# Antibody replacements against a Spirochaetota transcriptional regulator

The target is a transcriptional regulator from unclassified Spirochaetota, possibly a single domain of it: MKNKIMVFIIYNRAIDEEMNDLMDSLDIKYYTKWTNVTGVGTKGPNFGDHVWPGLNNVLMIVVDEKLKEDISYAIKNLREKFPAVGLKAFVLPVIDTL

The starting antibody Fv, numbered sequentially along each chain: VH: EVKLLESGPGLVQPSQTLSLTCTVSGFSLAKNHMSWVRQPPGKGLEWIAAILKSGKTEYNSALKSRLSINRDTSKSQVFLKMNSLQTEDTAIYFCTRLIKLVQKFYWGPGTMVTVSS VL: DIQMTQSPPSLSASLGDKVTITCQASQDVSNYLAWYQQKPGKAPRQLIRYASGLLLGTPSRFSGSGSGRDFSFSISNVASEDIASYYCLQSYSPQTFGAGTKLEIK

Predicted starting complex, target first:
Amino acid sequence: MKNKIMVFIIYNRAIDEEMNDLMDSLDIKYYTKWTNVTGVGTKGPNFGDHVWPGLNNVLMIVVDEKLKEDISYAIKNLREKFPAVGLKAFVLPVIDTL
Amino acid sequence: EVKLLESGPGLVQPSQTLSLTCTVSGFSLAKNHMSWVRQPPGKGLEWIAAILKSGKTEYNSALKSRLSINRDTSKSQVFLKMNSLQTEDTAIYFCTRLIKLVQKFYWGPGTMVTVSS
Amino acid sequence: DIQMTQSPPSLSASLGDKVTITCQASQDVSNYLAWYQQKPGKAPRQLIRYASGLLLGTPSRFSGSGSGRDFSFSISNVASEDIASYYCLQSYSPQTFGAGTKLEIK
């Protein structure tokens, strides 16, 4: 089990239910989620204020690298379904887990 | 850790009702699309029924009048009933799971059903 | 119901050949097309999703292409372990298998 990846998924919280469904669909049981965070992406700011009312969530998962392609297809599918919504995933190698 | 396992009677007589069970583990039935597929000996694959995560059912139009698919999500079981069996219903019956978001299918090993007097 | 016309029904190939199998849908199924390999006495194994996407463990000598109604599946450098039946499956609405193609090595 030494070939793990860490995936950070940053998304507009408007699709949080779809993201939970993605985790369930891929049998990903363990994750950490930061909710109601601010940020600026290519779709504009999300500051949670009266000018820029949107907010993001971030999911972090550590999974076997074998799931990388499944996650990639899932992210692509969601991006196509919700093209106006910010959604970006970053994949990092995991050197070790203590 | 995802597993699907079909169970059934093996041998049944014509005109009887087939009852099959698929027991699953490693995922929630309430959040997954499930199907039954059969294969007569020496012949091709035939999709026969599905139960969607919403609970909506779908059937192969040629078999619809004889079929019923149900599930018990608390027991992690999917059920198939087929009435008025004929010898042509002899087949291996497979339970499948579809992850629609990524178009990935999981298959059980199948269970043989022989319809003979 | 959507019909899937798969051809040819059988193929005979020599080791190292390239073979191609086609499926035609009776209506547009977008790219919701999978390819399966089935060896005798075994459950089908999914090789390809979304018409062209290899699943993990599918050798790179397998390939698929197409969208809409016309789809192709190819094996380059056919090997003895490729002796099997091959099926397409549309999963657009609800699901329909092609009739299958039996591959033999001569």
């Amino acid at each position: 089990m030494k070939n793990k990846i860490m995936v950070f998924i940053i998304y507009n919280r408007a699709i949080d239910e779809e993201m939970n469904d993605l985790m369930d669909s891929l049998d990903i049981k363990y994750y950490t989620k930061w909710t109601n965070v601010t940020g600026v992406g290519t779709k504009g700011p999300n500051f949670g204020d009266h000018v820029w009312p949107g907010l993001n969530n971030v999911l972090m998962i550590v999974v076997d690298e074998k799931l990388k392609e499944d996650i990639s297809y899932a992210i692509k599918n969601l991006r196509e379904k919700f093209p106006a919504v910010g959604l970006k995933a970053f994949v990092l190698p995991v050197i070790d887990t203590l | 850790e995802v597993k699907l396992l079909e169970s059934g009677p093996g041998l049944v007589q014509p005109s009887q009702t087939l009852s099959l069970t698929c027991t699953v583990s490693g995922f929630s039935l309430a959040k997954n699309h499930m199907s039954w597929v059969r294969q007569p000996p020496g012949k091709g694959l035939e999709w026969i029924a599905a139960i969607l995560k919403s609970g909506k059912t779908e059937y192969n139009s040629a078999l619809k009048s004889r079929l019923s698919i149900n599930r018990d999500t608390s027991k992690s079981q999917v059920f198939l009933k087929m009435n008025s069996l004929q010898t042509e219903d002899t087949a291996i019956y497979f339970c499948t799971r579809l992850i629609k978001l990524v178009q990935k299918f999981y298959w059980g090993p199948g269970t043989m059903v022989t319809v003979s007097s | 119901d959507i019909q899937m016309t798969q051809s040819p029904p059988s193929l005979s190939a020599s080791l190292g050949d390239k073979v191609t199998i086609t499926c035609q849908a009776s209506q547009d199924v977008s790219n919701y097309l999978a390819w399966y390999q089935q060896k005798p006495g075994k459950a089908p194994r999914q090789l390809i999703r979304y018409a062209s996407g290899l699943l993990l463990g599918t050798p790179s000598r397998f390939s698929g292409s197409g969208s809409g109604r016309d789809f192709s599946f190819s094996i380059s450098n056919v090997a003895s372990e490729d002796i099997a039946s091959y099926y397409c499956l549309q999963s657009y609405s609800p699901q329909t298998f092609g009739a299958g193609t039996k591959l033999e090595i001569k």

All structures and outcomes here come from computer prediction, not from an assay.

## CDR-H3 and its neighbors

What does VH V102→E + VH Y106→K do to the starting design?

It is computed to be strongly unfavorable compared with the reference, meaning the best design so far. In the reference, VH V102 in CDR-H3 nestles among target L26, D70, Y73 and A74, while VH Y106 only grazes target D27. The mutant has no reliable predicted placement. Glutamate would bring negative charge into a largely nonpolar patch beside an aspartate, a plausible cause, though the lysine may contribute.

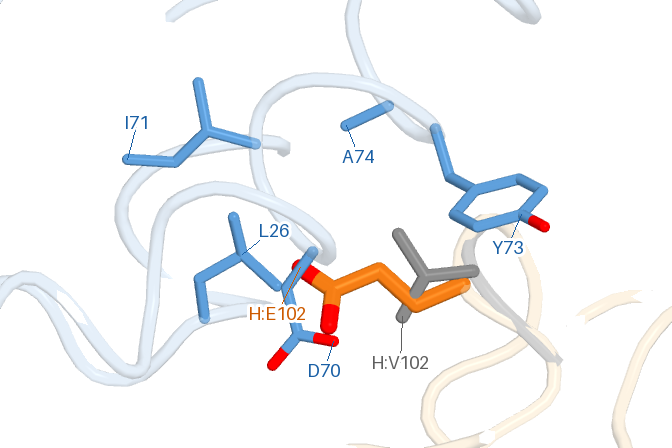
VH V102→E is laid onto the reference pose beside target L26, D70, I71, Y73 and A74, with the old side chain gray, the new one orange and target residues blue. Throughout, dashed lines are the polar contacts of just the one model drawn; the text goes by what most predictions agree on, which may be fewer bonds.

How does VH K104→H + VL Y50→F compare?

This pair is also computed to be very unfavorable, and its binding position is uncertain. VH K104 forms a salt bridge with target D70, and VL Y50 in CDR-L2 rests against target Y73. Histidine is shorter than lysine and mostly uncharged, so it probably cannot keep the bridge. Phenylalanine retains the ring but loses the hydroxyl, and either change could matter.

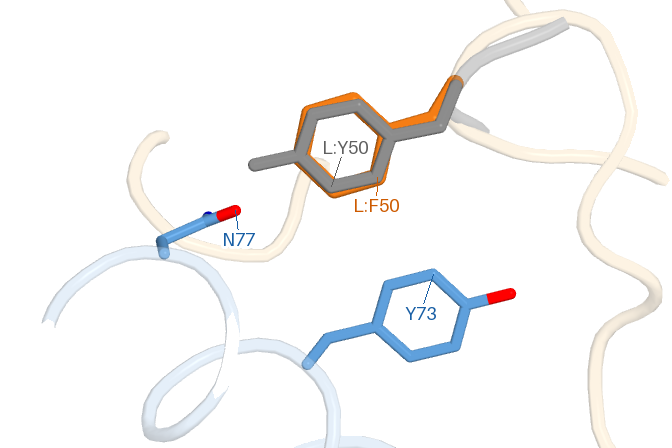
VL Y50→F is shown with target Y73 and N77.

What follows from VH G26→A + VH Y106→S + VL G53→P?

The computed effect is strongly unfavorable. VH A26 in CDR-H1 brushes target D27 as the glycine did, and VH S106 loses the tyrosine's faint contact with that residue. VL P53 presses against target Y73, which glycine scarcely reached. These modest shifts do not explain so large a loss. Replacing glycines, especially with rigid proline, may strain the loops.

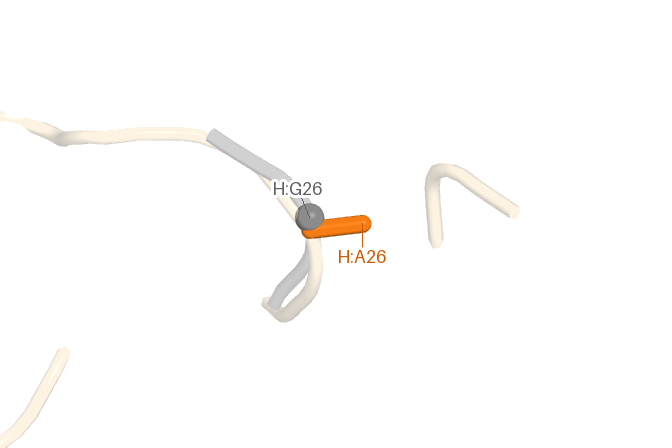
VH G26→A is shown with no target residue close enough to draw.

Where does VH K53→H + VH V102→I + VL R49→Y leave the design?

It is computed to be far less favorable, with no dependable pose. VH K53 in CDR-H2 has no lasting target contact, and isoleucine adds just one carbon at VH 102. The sharpest chemical change is at framework residue VL R49, which bridges to target D70 and lies against target Y73. Tyrosine cannot form that salt bridge, making it the leading suspect.

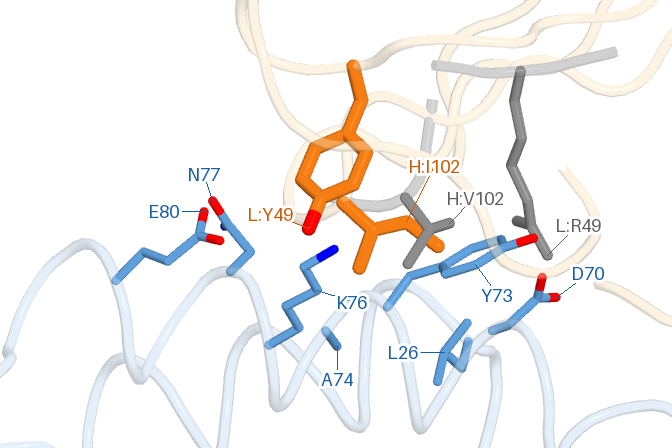
VH V102→I and VL R49→Y are shown with target L26, D70, Y73, A74, K76, N77 and E80.

What happens with VH L98→F + VH V102→I?

The pair is computed to be favorable and becomes the reference. VH I102 meets the same target residues as valine (L26, D70, Y73 and A74) and may fill the space a little more fully. VH 98 makes no stable contact as leucine or phenylalanine, so any effect is presumably on the shape of CDR-H3. Neither replacement can be credited alone, but isoleucine at VH 102 is evidently tolerated.

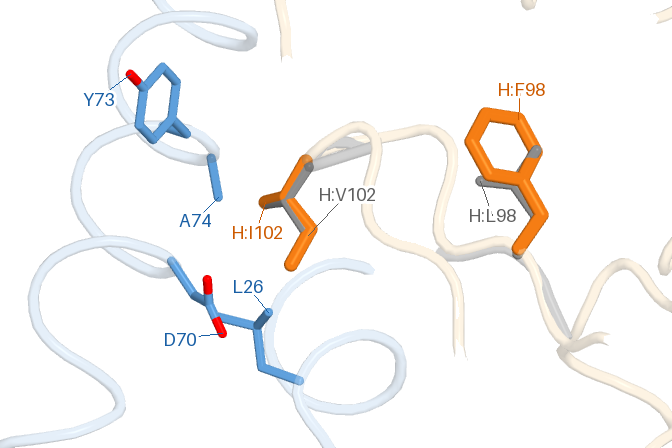
VH V102→I and VH L98→F are shown with target L26, D70, Y73 and A74.

## The VL contacts and surrounding loops

What is the effect of VL R49→I + VL L56→Y?

The mutant is computed to be unfavorable. VL I49 still touches target Y73 but loses the arginine's packing and salt bridge with target D70. VL Y56 extends the leucine's contact with target K66 to E65 and E69, and hydrogen-bonds to E65. Elsewhere, the VL L54 backbone gains a hydrogen bond to target Y73, while VH K31 stops packing against target D24. The new contacts apparently do not repay the losses.

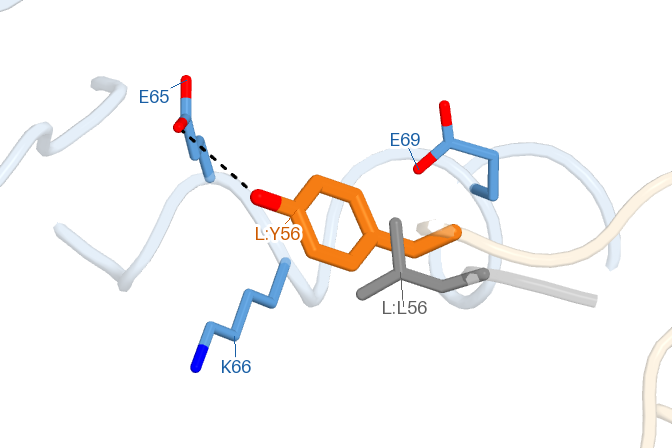
VL L56→Y is shown with target E65, K66 and E69.

How does VH I99→M + VL R49→Y + VL Y50→L fare?

Computed to be strongly unfavorable, it has no trustworthy placement on the target. In the reference, VH I99 leans on target S25, and VL R49 and Y50 both meet target Y73. The mutant trades a branched side chain for a flexible one, removes the charge facing target D70 and drops the ring at VL 50. Their separate costs are unknown.

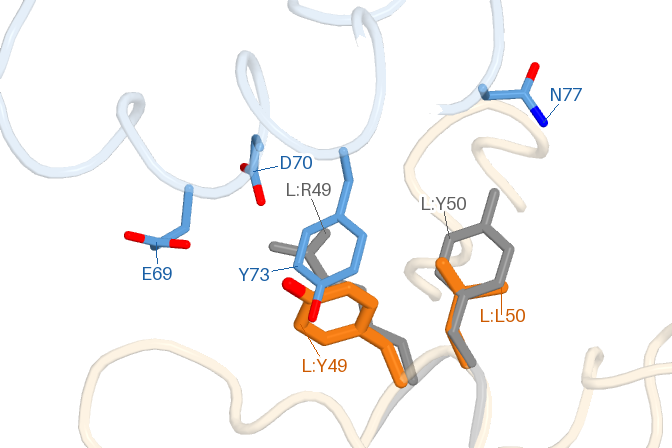
VL R49→Y and VL Y50→L are laid onto the reference pose beside target E69, D70, Y73 and N77.

What comes of VH N32→S + VH L101→I + VL Y32→K?

This combination is computed to be favorable, and all three replacements are carried forward. VH L101 touches target L22, A74 and N77, whereas isoleucine here keeps only L22. Neither position 32, in CDR-H1 or CDR-L1, contacts the target consistently before or after. The contacts therefore leave the gain unexplained.

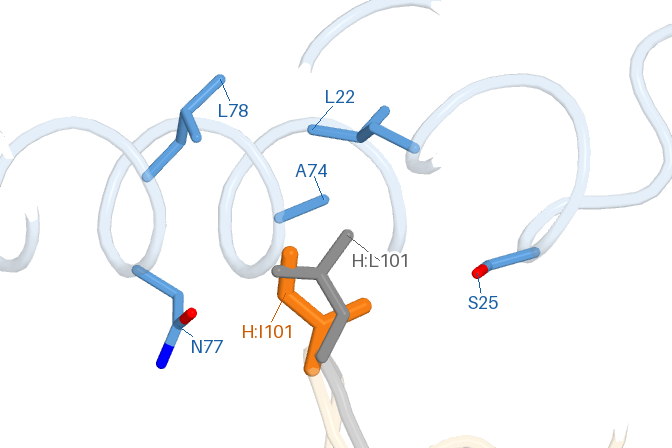
VH L101→I is shown with target L22, S25, A74, N77 and L78.

What does VH G26→K + VL G53→T change?

The result is computed to be markedly unfavorable. VH K26 only skims target D27, like the glycine, and forms no salt bridge. VL T53 adds packing against target Y73, as proline did. Both mutants that replace these glycines together fare badly, suggesting that at least one site needs glycine's small size or backbone freedom.

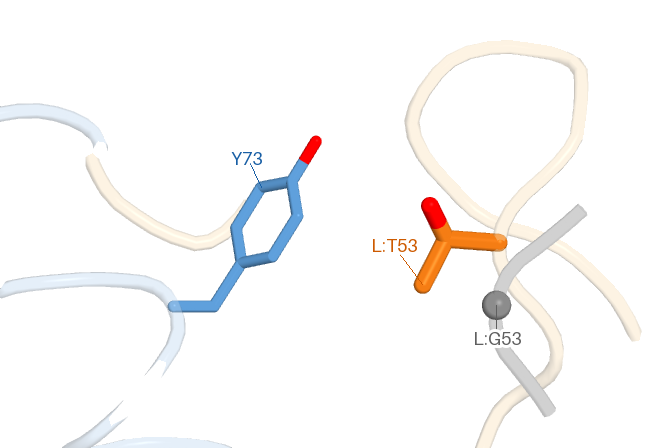
VL G53→T is shown with target Y73.

How does the design respond to VH I102→G + VL R49→Y?

The response is computed to be strongly unfavorable, and the pose becomes uncertain. Glycine removes the side chain that sits among target L26, D70, Y73 and A74, while tyrosine removes a salt bridge to target D70. Both plausibly weaken the same patch.

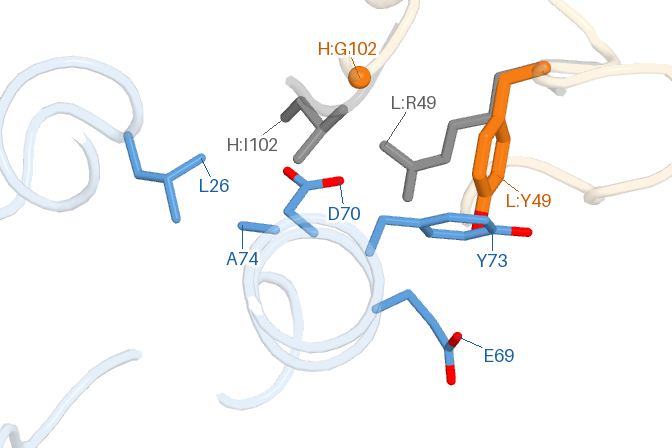
VL R49→Y and VH I102→G are laid onto the reference pose beside target L26, E69, D70, Y73 and A74.

## The CDR-H3 tip and the periphery

What about VH I102→V + VL L55→M?

The pair is computed to be roughly neutral, so the reference stands. Valine keeps isoleucine's contacts with target L26, D70, Y73 and A74, and VL 55 has no persistent contact in either form. The patch seems to accept either branched hydrophobic residue.

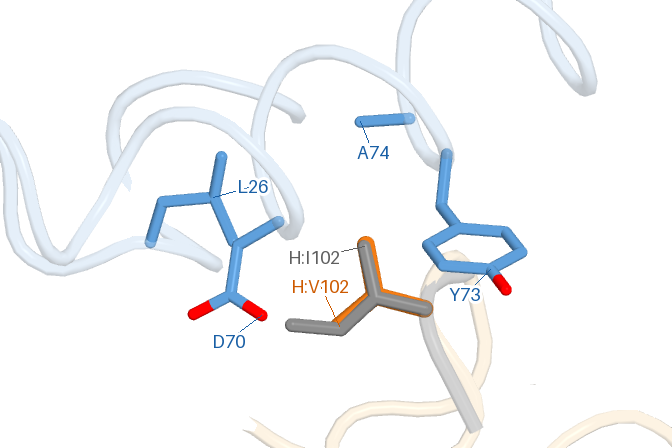
VH I102→V is shown with target L26, D70, Y73 and A74.

What results from VH I101→Y + VL R49→Y?

The change is computed to be heavily unfavorable, leaving no credible pose. Tyrosine may be too bulky where VH I101 meets target L22. However, every mutant with VL Y49, which cannot bridge to target D70, shows a similar loss, so this says little about VH 101 itself.

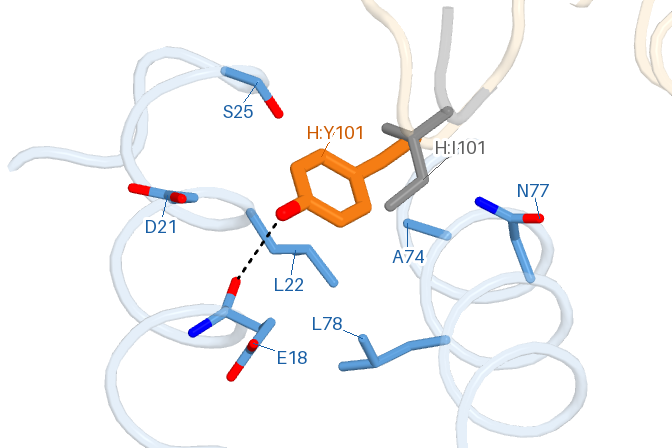
VH I101→Y is shown with target E18, D21, L22, S25, A74, N77 and L78.

How does VH Q103→L + VL V29→I turn out?

It is computed to be favorable and becomes the new reference. Neither position holds a contact with the target before or after, so direct contacts offer no explanation. VH 103 lies between the contacting VH I102 and K104, and leucine might steady that stretch. VL I29 might instead improve packing beneath CDR-L1.

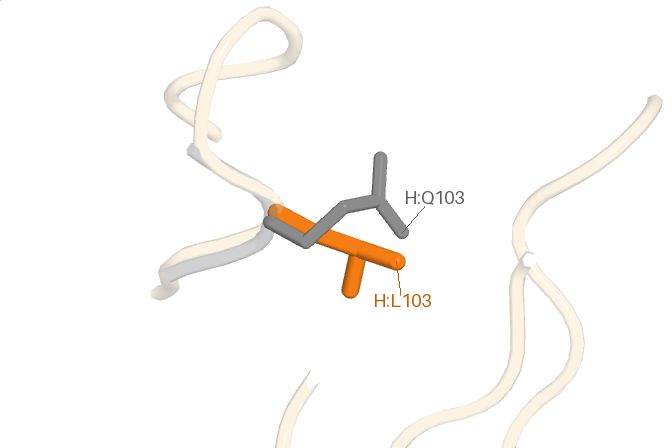
VH Q103→L is shown with no target residue close enough to draw.

What does VH F27→L + VL R49→K + VL G53→S bring?

The three together are computed to be very unfavorable, and the placement is unreliable. In the reference, VH F27 and VL G53 only graze target D27 and Y73, respectively. Lysine keeps the charge at VL 49 but lacks arginine's reach and flat guanidinium group, which may suit target D70 and Y73. The other replacements could equally disturb their loops.

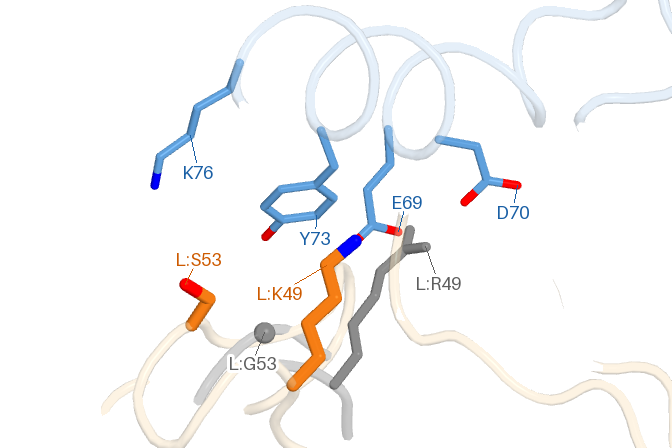
VL R49→K and VL G53→S are shown with target E69, D70, Y73 and K76.

What is the outcome of VH H33→Y + VL S91→T?

The computed effect is about neutral, and neither replacement is kept. These CDR-H1 and CDR-L3 positions make no sustained target contact in either version, consistent with the lack of change.

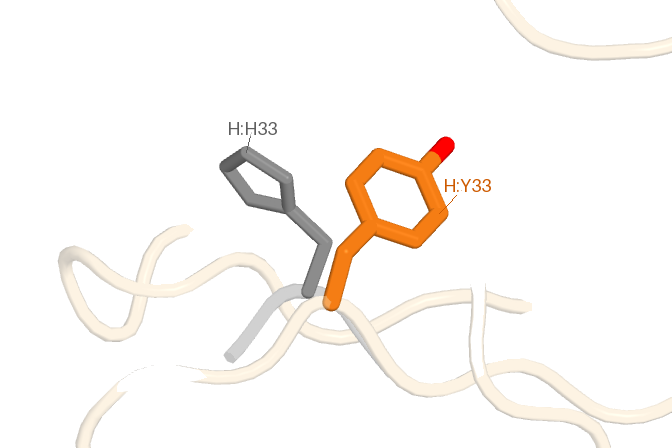
VH H33→Y is shown with no target residue close enough to draw.

## The interface as a whole

The best design overall carries VH N32→S + L98→F + L101→I + V102→I + Q103→L and VL V29→I + Y32→K. It is computed to be far more favorable than the start, and its interface is predicted with confidence.

Its sequence is: VH: EVKLLESGPGLVQPSQTLSLTCTVSGFSLAKSHMSWVRQPPGKGLEWIAAILKSGKTEYNSALKSRLSINRDTSKSQVFLKMNSLQTEDTAIYFCTRFIKIILKFYWGPGTMVTVSS VL: DIQMTQSPPSLSASLGDKVTITCQASQDISNKLAWYQQKPGKAPRQLIRYASGLLLGTPSRFSGSGSGRDFSFSISNVASEDIASYYCLQSYSPQTFGAGTKLEIK

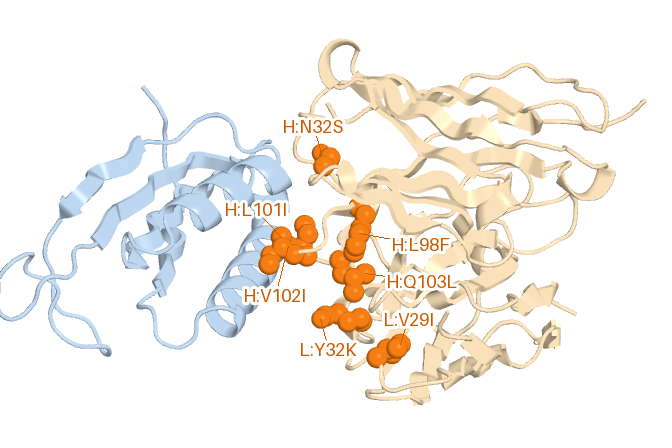
The final complex is shown with the target pale blue, the binder pale orange and side chains that differ from the start as orange spheres.

The predictions favor a branched hydrophobic residue, isoleucine or valine, at VH 102 against target L26, D70, Y73 and A74. Around it they favor keeping positive side chains opposite the target's aspartates: VL R49 and VH K104 at D70, VH K31 at D24, and VH R97 at D27. VH R97 also hydrogen-bonds to the backbone of target S25, though neither it nor VH K31 is ever varied.

Hydrophobic and aromatic residues complete the modelled interface. VH I99 rests on target S25 and VL L56 on target K66. VH I101 now packs against target N77 and hydrogen-bonds to it through the backbone, while VL Y50 lies against target Y73 and also hydrogen-bonds to N77.

The predictions argue against glutamate or glycine at VH 102, and against replacing VL R49, VL Y50, VH K104 or the glycines at VH 26 and VL 53, although each warning comes from combined replacements. They favor preserving these residues while exploring hydrophobic replacements in and near the CDR-H3 tip.